Designing a minibinder for a hydrogenase expression/formation protein domain

How do you cover a greasy patch when charged groups crowd its rim? Burying hydrocarbon is favorable, but pulling water away from a carboxylate is costly unless a new partner takes its place. That is the problem posed by this site on the hydrogenase expression/formation C-terminal domain-containing protein from Sporomusaceae. All structures and effects on binding described here come from a predictive model, not from laboratory measurement.

Target sequence: MAETDQTALAPLAKAVLEEVRQAYAALEEHGRGHTLFLDKLPLTPEERQTILDFLGQGEVSIKIEDALEPAQWRETAFSGIWHGVYCNLQDTPVLETIEIAWYPELAAAQREDVAKDGQRLNTWLNEQGSPT

The starting binder, 86 residues long: SEVEAMSEYFINIVRSLLENMGYTIHKLEIVEIEDEEDELVLKAIAYIEDREGEPYVVRARFHLDRSNGEYKADIVIVIRPAGEHS

Predicted complex (target, then binder):
Amino acid sequence: MAETDQTALAPLAKAVLEEVRQAYAALEEHGRGHTLFLDKLPLTPEERQTILDFLGQGEVSIKIEDALEPAQWRETAFSGIWHGVYCNLQDTPVLETIEIAWYPELAAAQREDVAKDGQRLNTWLNEQGSPT
Amino acid sequence: SEVEAMSEYFINIVRSLLENMGYTIHKLEIVEIEDEEDELVLKAIAYIEDREGEPYVVRARFHLDRSNGEYKADIVIVIRPAGEHS
């Protein structure tokens, strides 16, 4: 196994990515969505960034401009996995999420992309030596 | 076509997000299409109500950048109470 600095990953960041992997598989197999609340975890800024770096950035961003409930999402490198930020009336982030969902998928093409990305995510995590 | 596929994709996203936020959607339609070599812009309007029956107007914009052989999409959804003045 090629050695990198992956063994320096914090256990909490690895646990989050494992939950994402399981939820992504469930989306593919059962069509069931899932939401992780990053803001509820005691993540350091480094751990948070590590999670987001592993998920990467995709091609789609979505922003809702609502004076009462503004929110934004950016698709990760995996179709169907979204990084979301929800703000209060003072524009302060109050929720930060990773959302695994069918939307915004186009029909059959989006389902195929999720299956491929799920296999790639599984392979990548297994090669990183994720703790169990 | 690509425009039809992107319009369906855009509308599905807007619909899904509005429904997940608890709105009832009365009307949602594309009102503008600008299809150029390096970009596609779609604009949509929706008329919605919250759970208390209060009406809102939604304006949404989809922008697809096709330059450099990489496709990048940005969607902005603006929700305002019906009758709001600028």

The target offers an exposed strand, Val60 to Glu65, with Trp73 and Tyr103 nearby and acidic loop residues such as Glu59, Asp66, Glu69 and Glu105 around it. The binder pairs its fourth strand with that strand through backbone hydrogen bonds and lays its first helix alongside. Every edit is made in the binder, and each mutant is compared with the working design, the best one so far.

Is valine 76 to threonine, in the binder's pairing strand, predicted to raise affinity?

Result: No, predicted affinity is about the same, and valine stays. Both side chains rest against the target's Glu65. They have similar branched shapes, and adding a hydroxyl seems to matter little beside this polar neighbor.

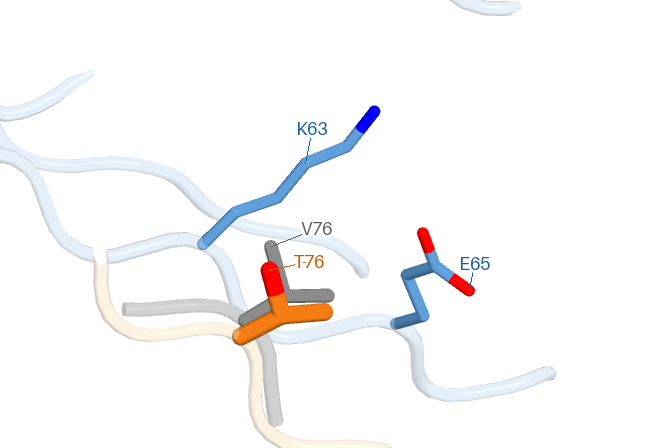
Valine 76 to threonine near the target's Lys63 and Glu65, with the old side chain gray, the new one orange and target residues blue. Dashes in these pictures mark polar contacts in a single prediction; the text counts only contacts that most of the models share.

What is the net effect on modelled binding of methionine 21 to arginine, in the first helix?

Result: A predicted gain, and this mutant becomes the working design. Methionine touched only the target's Ile64. Arginine keeps that contact, forms salt bridges with Asp66 and Glu105, and lies against Glu69 while hydrogen bonding to its backbone. Its hydrocarbon stem plausibly suits the greasy patch while its positive tip satisfies the acidic rim. Other contacts shift too, including a new hydrogen bond from the binder's Tyr23 to the target's Asp66.

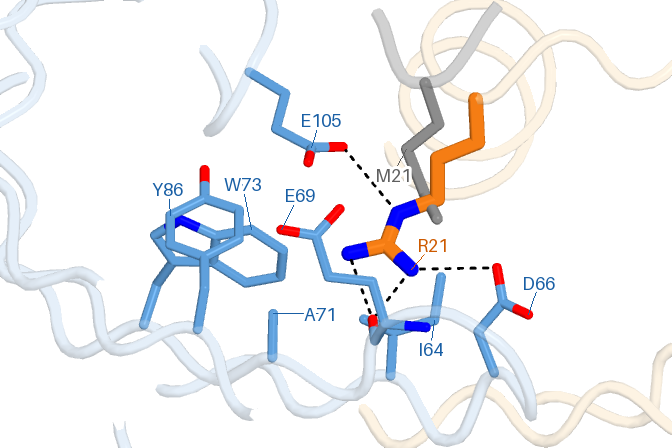
Methionine 21 to arginine among the target's Ile64, Asp66, Glu69 and Glu105.

How does isoleucine 13 to tryptophan, in the same helix, stack up against the working design?

Result: Far behind in predicted binding, so it is dropped. Isoleucine fits against the target's Ile62 and Tyr103, whereas the mutant cannot be placed reliably on the target. The much larger ring system probably has no room here.

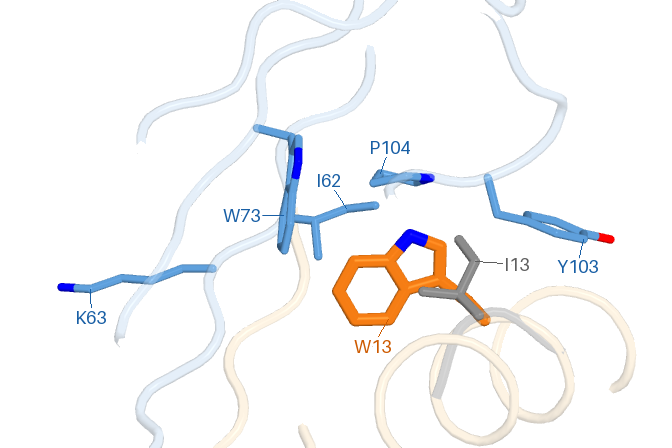
Isoleucine 13 to tryptophan, overlaid on the earlier pose, near the target's Ile62 and Tyr103.

Does alanine 73 to lysine, in the pairing strand, undermine the working design's predicted binding?

Result: No, it is predicted to build on it, and lysine is carried forward. Like alanine, it makes backbone hydrogen bonds with the target's Glu59 and Ser61 and touches Val60. The binder's neighboring Lys72 now meets Glu59 as well. Extra positive charge near that acid may help, though no new salt bridge appears.

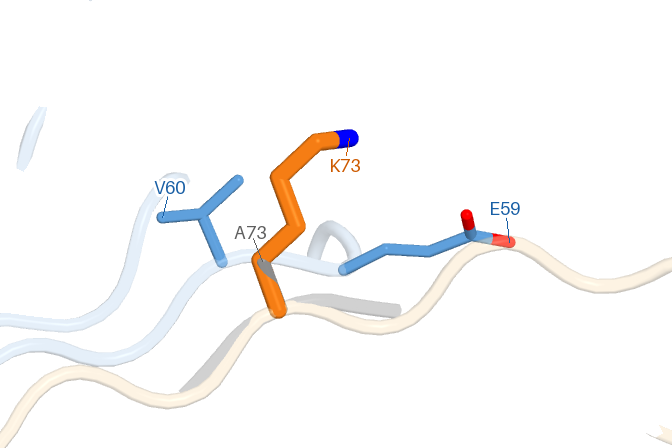
Alanine 73 to lysine beside the target's Glu59 and Val60.

Would tyrosine 9 to phenylalanine, arginine 21 to glutamate and tyrosine 23 to glutamate together give the target a stronger predicted partner?

Result: No, a far weaker one in the model, and none is kept. No dependable pose emerges. The binder's Tyr9 only grazed the target, but Arg21 in the helix and Tyr23 in a loop both engaged the target's Asp66. Two new negative charges facing an acidic rim are a likely problem, although the edits cannot be judged separately.

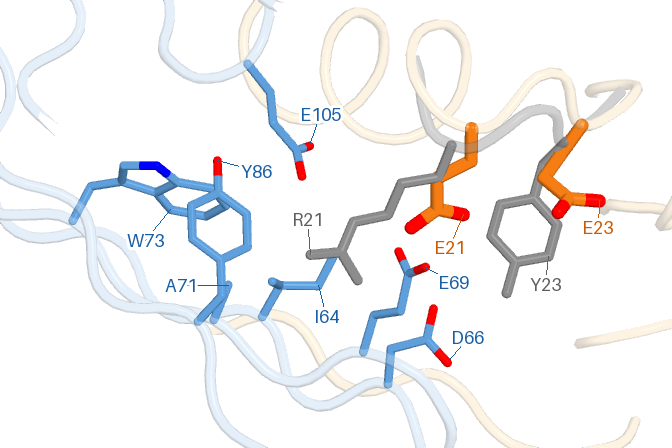
Arginine 21 to glutamate and tyrosine 23 to glutamate, overlaid on the earlier pose, near the target's Asp66, Glu69 and Glu105.

Is aspartate 74 to glutamate, in the pairing strand, expected to raise affinity?

Result: No, computed affinity hardly moves, so aspartate remains. Either acid just brushes the target's Ser61. The edit preserves the charge, and the extra length finds no new partner.

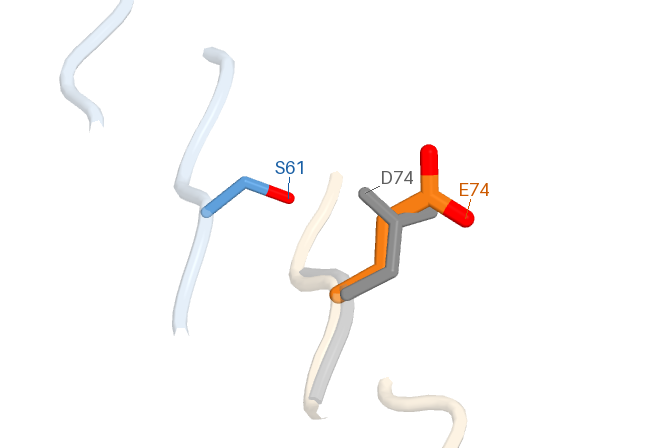
Aspartate 74 to glutamate beside the target's Ser61.

What is the net effect on predicted binding of lysine 72 to asparagine, in the loop before that strand?

Result: Essentially none in the model, and lysine stays. Lysine lay against the target's Glu59, which asparagine scarcely reaches. In this mutant the binder's Lys73 forms a salt bridge with Glu59, perhaps making up the difference.

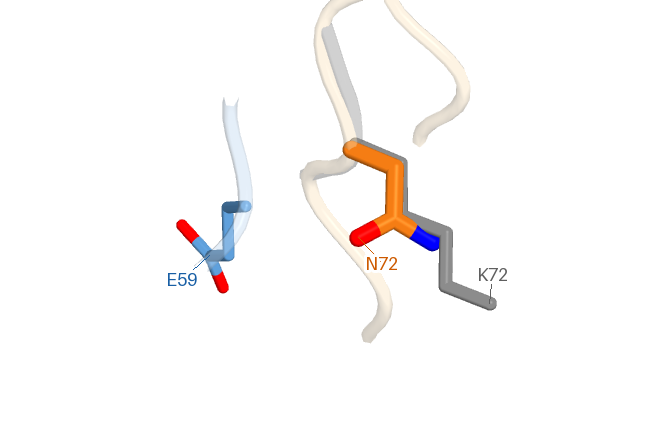
Lysine 72 to asparagine beside the target's Glu59.

How does isoleucine 77 to glutamine, in the pairing strand, compare with the working design?

Result: It falls far behind in predicted binding and is set aside. Isoleucine makes backbone hydrogen bonds with the target's Lys63 and Glu65 and presses against Ile64. With glutamine, the model finds no convincing arrangement. Glutamine has the same backbone groups, so the likely loss is the branched, greasy side chain, which favors strands and covers Ile64.

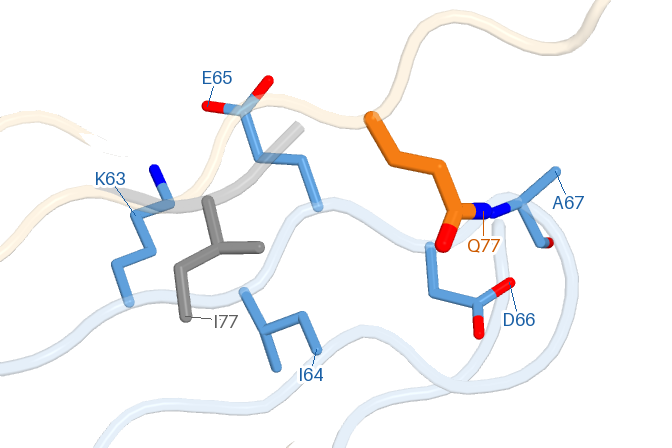
Isoleucine 77 to glutamine, overlaid on the earlier pose, along the target's Lys63, Ile64 and Glu65.

Do leucine 17 to phenylalanine, glutamate 70 to leucine and isoleucine 79 to valine together undermine predicted binding?

Result: Yes, severely in the model, and all are discarded. The mutant has no trustworthy pose. The binder's helical Leu17 sat against the target's Trp73, Pro104 and Glu105, its strand residue Ile79 covered Ile64 and Asp66, and its loop residue Glu70 had no lasting contact. Crowding at 17 or a gap at 79 could be responsible, but no edit is isolated.

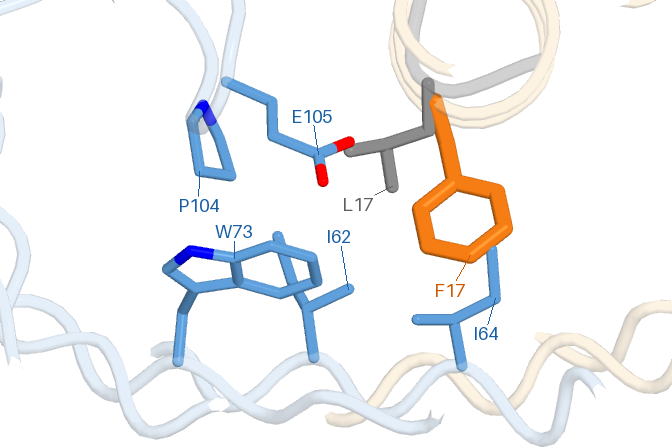
Leucine 17 to phenylalanine, overlaid on the earlier pose, near the target's Trp73, Pro104 and Glu105.

Would isoleucine 75 to glutamine, in the pairing strand, make a stronger predicted partner?

Result: No, a much weaker one by prediction, so isoleucine stays. It covers the target's Ile62 while its backbone bonds to Ser61 and Lys63. The glutamine mutant's placement is uncertain. As at binder position 77, a polar amide seems a poor match for a hydrophobic neighbor.

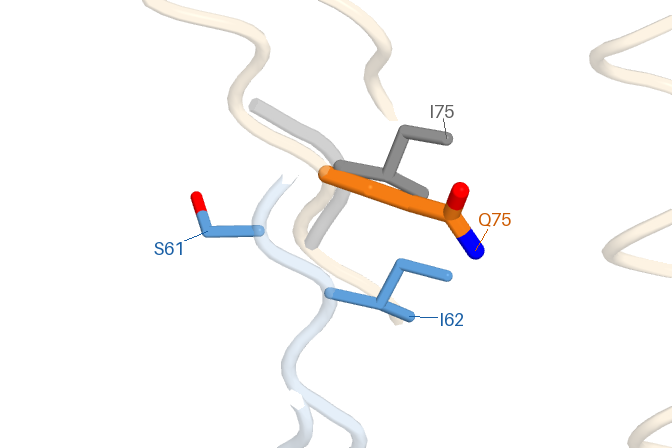
Isoleucine 75 to glutamine, overlaid on the earlier pose, beside the target's Ser61 and Ile62.

Is arginine 21 to methionine, restoring the original helix residue, predicted to raise affinity?

Result: No, predicted affinity drops sharply, and arginine is retained. Methionine still touches the target's Ile64 but gives up both salt bridges and the hydrogen bond to Glu69. This single edit suggests that covering Ile64 is only part of arginine's contribution.

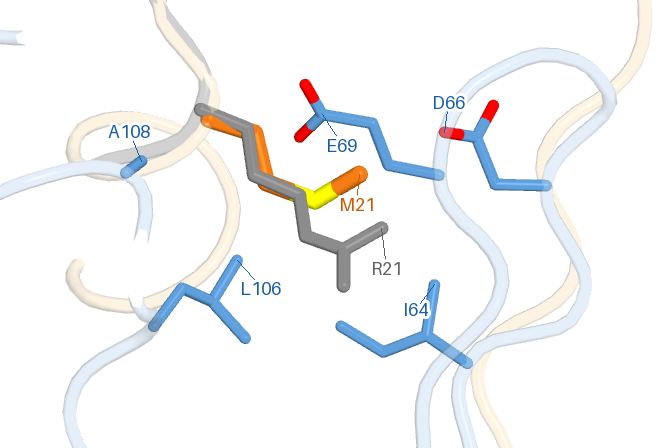
Arginine 21 to methionine, with the old binder overlaid on the new pose, near the target's Ile64, Asp66 and Glu69.

What is the net effect on modelled binding of arginine 21 to tryptophan?

Result: A large predicted loss, so the working design stands. Tryptophan contacts the target's Ile64, Glu69 and Ala71, but the salt bridges to Asp66 and Glu105 vanish. A broad aromatic surface apparently cannot replace charge pairing here.

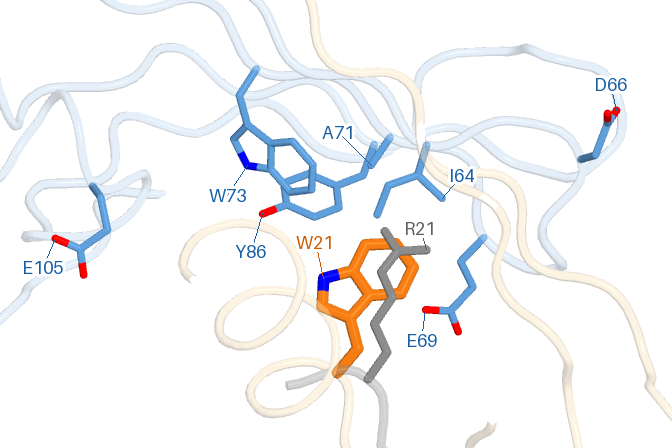
Arginine 21 to tryptophan among the target's Ile64, Asp66, Glu69, Ala71 and Glu105.

How does aspartate 74 to glutamine stack up against the working design?

Result: Behind it in predicted binding, and aspartate stays. Both residues only skim the target's Ser61, while the binder's Leu17 loses touch with the target's Pro104. Since glutamate was tolerated, negative charge may matter here, but the contacts do not show why.

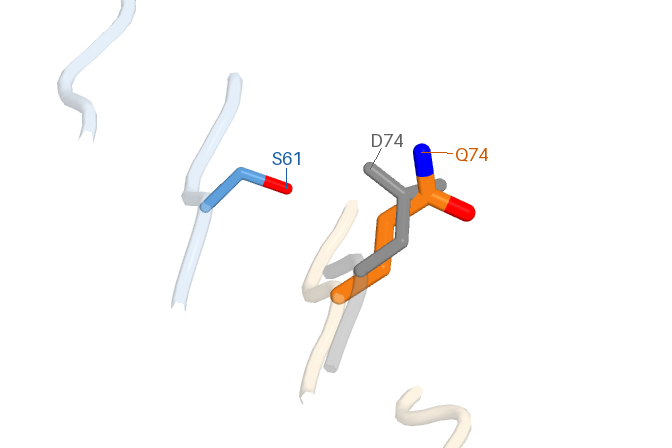
Aspartate 74 to glutamine beside the target's Ser61.

Does tyrosine 71 to valine, in the loop before the pairing strand, undermine predicted binding?

Result: Yes, the model shows a large loss, and the edit is dropped. Tyrosine made a backbone hydrogen bond to the target's Glu59, whereas valine hardly meets that residue. Valine's branching might alter the loop's shape, but so small a contact change does not explain the size of the effect.

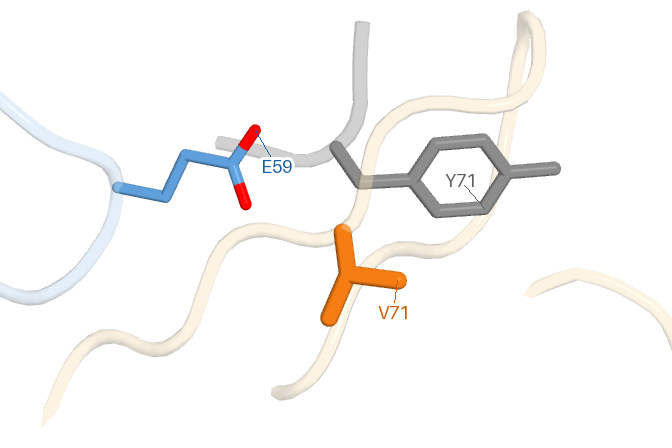
Tyrosine 71 to valine beside the target's Glu59.

Would serine 16 to threonine, asparagine 20 to alanine and tyrosine 71 to arginine together give the target a stronger predicted partner?

Result: Yes, a stronger one in the model, and all three enter the working design. In the binder's helix, Thr16 keeps serine's contact with the target's Tyr103 and adds Leu106, plausibly through its extra methyl group. Ala20 still touches the target's Glu105 but gives up asparagine's hydrogen bond to that backbone and its contact with Leu106. The binder's Arg71, like valine before it, only grazes the target's Glu59, so losing tyrosine's hydrogen bond need not be decisive. No single edit can take the credit.

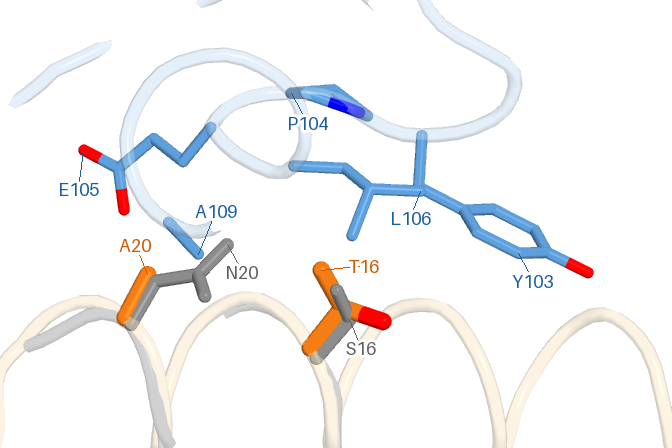
Asparagine 20 to alanine and serine 16 to threonine near the target's Tyr103, Glu105 and Leu106.

Is arginine 21 to histidine expected to raise affinity?

Result: No, computed affinity falls steeply, and arginine remains. Histidine touches the target's Trp73 in place of all of arginine's partners, and the binder's Asn12 and Ile13 lose contact with the target's Tyr103. New contacts elsewhere, including a salt bridge from the binder's Arg80 to the target's Asp66, do not compensate. Shorter and usually neutral, histidine seems unable to span the acids.

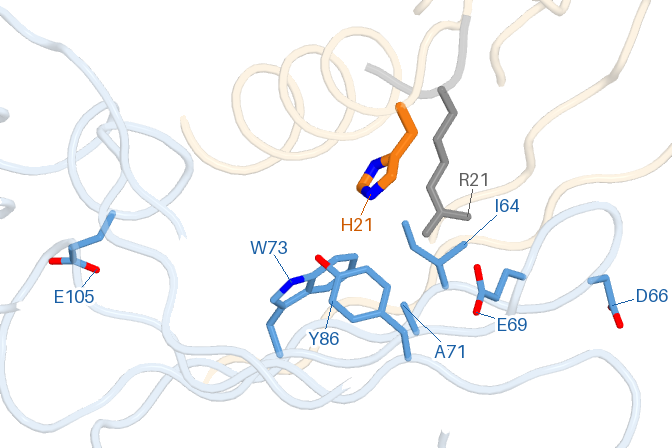
Arginine 21 to histidine among the target's Asp66, Glu69, Trp73 and Glu105.

What is the net effect on predicted binding of valine 78 to asparagine, in the pairing strand?

Result: A large loss in the model, so valine is kept. Valine lies against the target's Glu65, which asparagine only brushes. The helix contacts change too, with the binder's Leu17 trading the target's Pro104 and Glu105 for Ile64. Asparagine favors strands less than valine does, which might unsettle the fit.

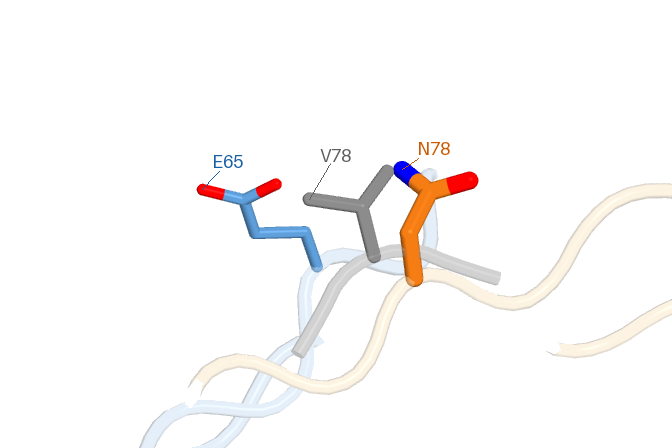
Valine 78 to asparagine beside the target's Glu65.

How does isoleucine 13 to phenylalanine compare with the working design?

Result: Far behind in predicted binding, and isoleucine stays. Phenylalanine keeps the contact with the target's Ile62 but loses Tyr103, and the binder's Leu17 comes away from the target's Trp73 and Pro104. Together with the tryptophan mutant, this suggests that an aromatic ring is too bulky to let the helix seat properly.

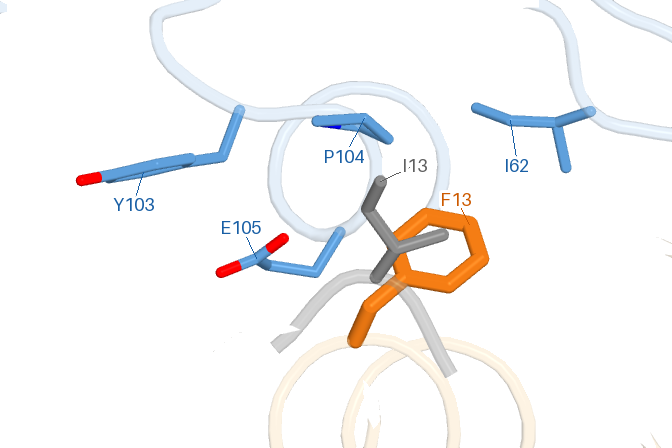
Isoleucine 13 to phenylalanine near the target's Ile62, Tyr103 and Pro104.

The best design overall carries Thr16, Ala20, Arg21, Arg71 and Lys73. Its interface is modelled with confidence, and its predicted binding is far better than the starting binder's.

Final sequence: SEVEAMSEYFINIVRTLLEARGYTIHKLEIVEIEDEEDELVLKAIAYIEDREGEPYVVRARFHLDRSNGERKKDIVIVIRPAGEHS

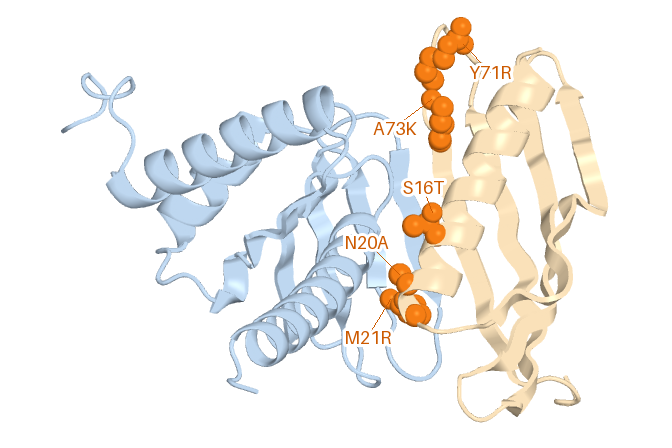
The final complex, with the target pale blue, the binder pale orange and side chains that differ from the start as orange spheres.

So what does this target want? The predictions favor a binder strand that pairs through its backbone at positions 73, 75, 77 and 79, with branched hydrophobic side chains at 75 and 77 covering the target's Ile62 and Ile64. They also favor valine at binder position 78 and lysine at 73, near the target's Glu59. Binder positions 72 and 76 tolerate the small polar replacements tried, and 74 does better with an acid than with glutamine.

On the binder's helix, the predictions favor isoleucine at 13 and, above all, arginine at 21, which covers the target's Ile64 while pairing with Asp66 and Glu105. The binder's Leu17 adds contact with the target's Trp73, and Thr16, Ala20 and the loop's Arg71 are supported only as a set. The predictions advise against aromatic rings at binder position 13, polar amides at 75, 77 or 78, valine at 71, and side chains at 21 that leave the acidic rim without a positive partner.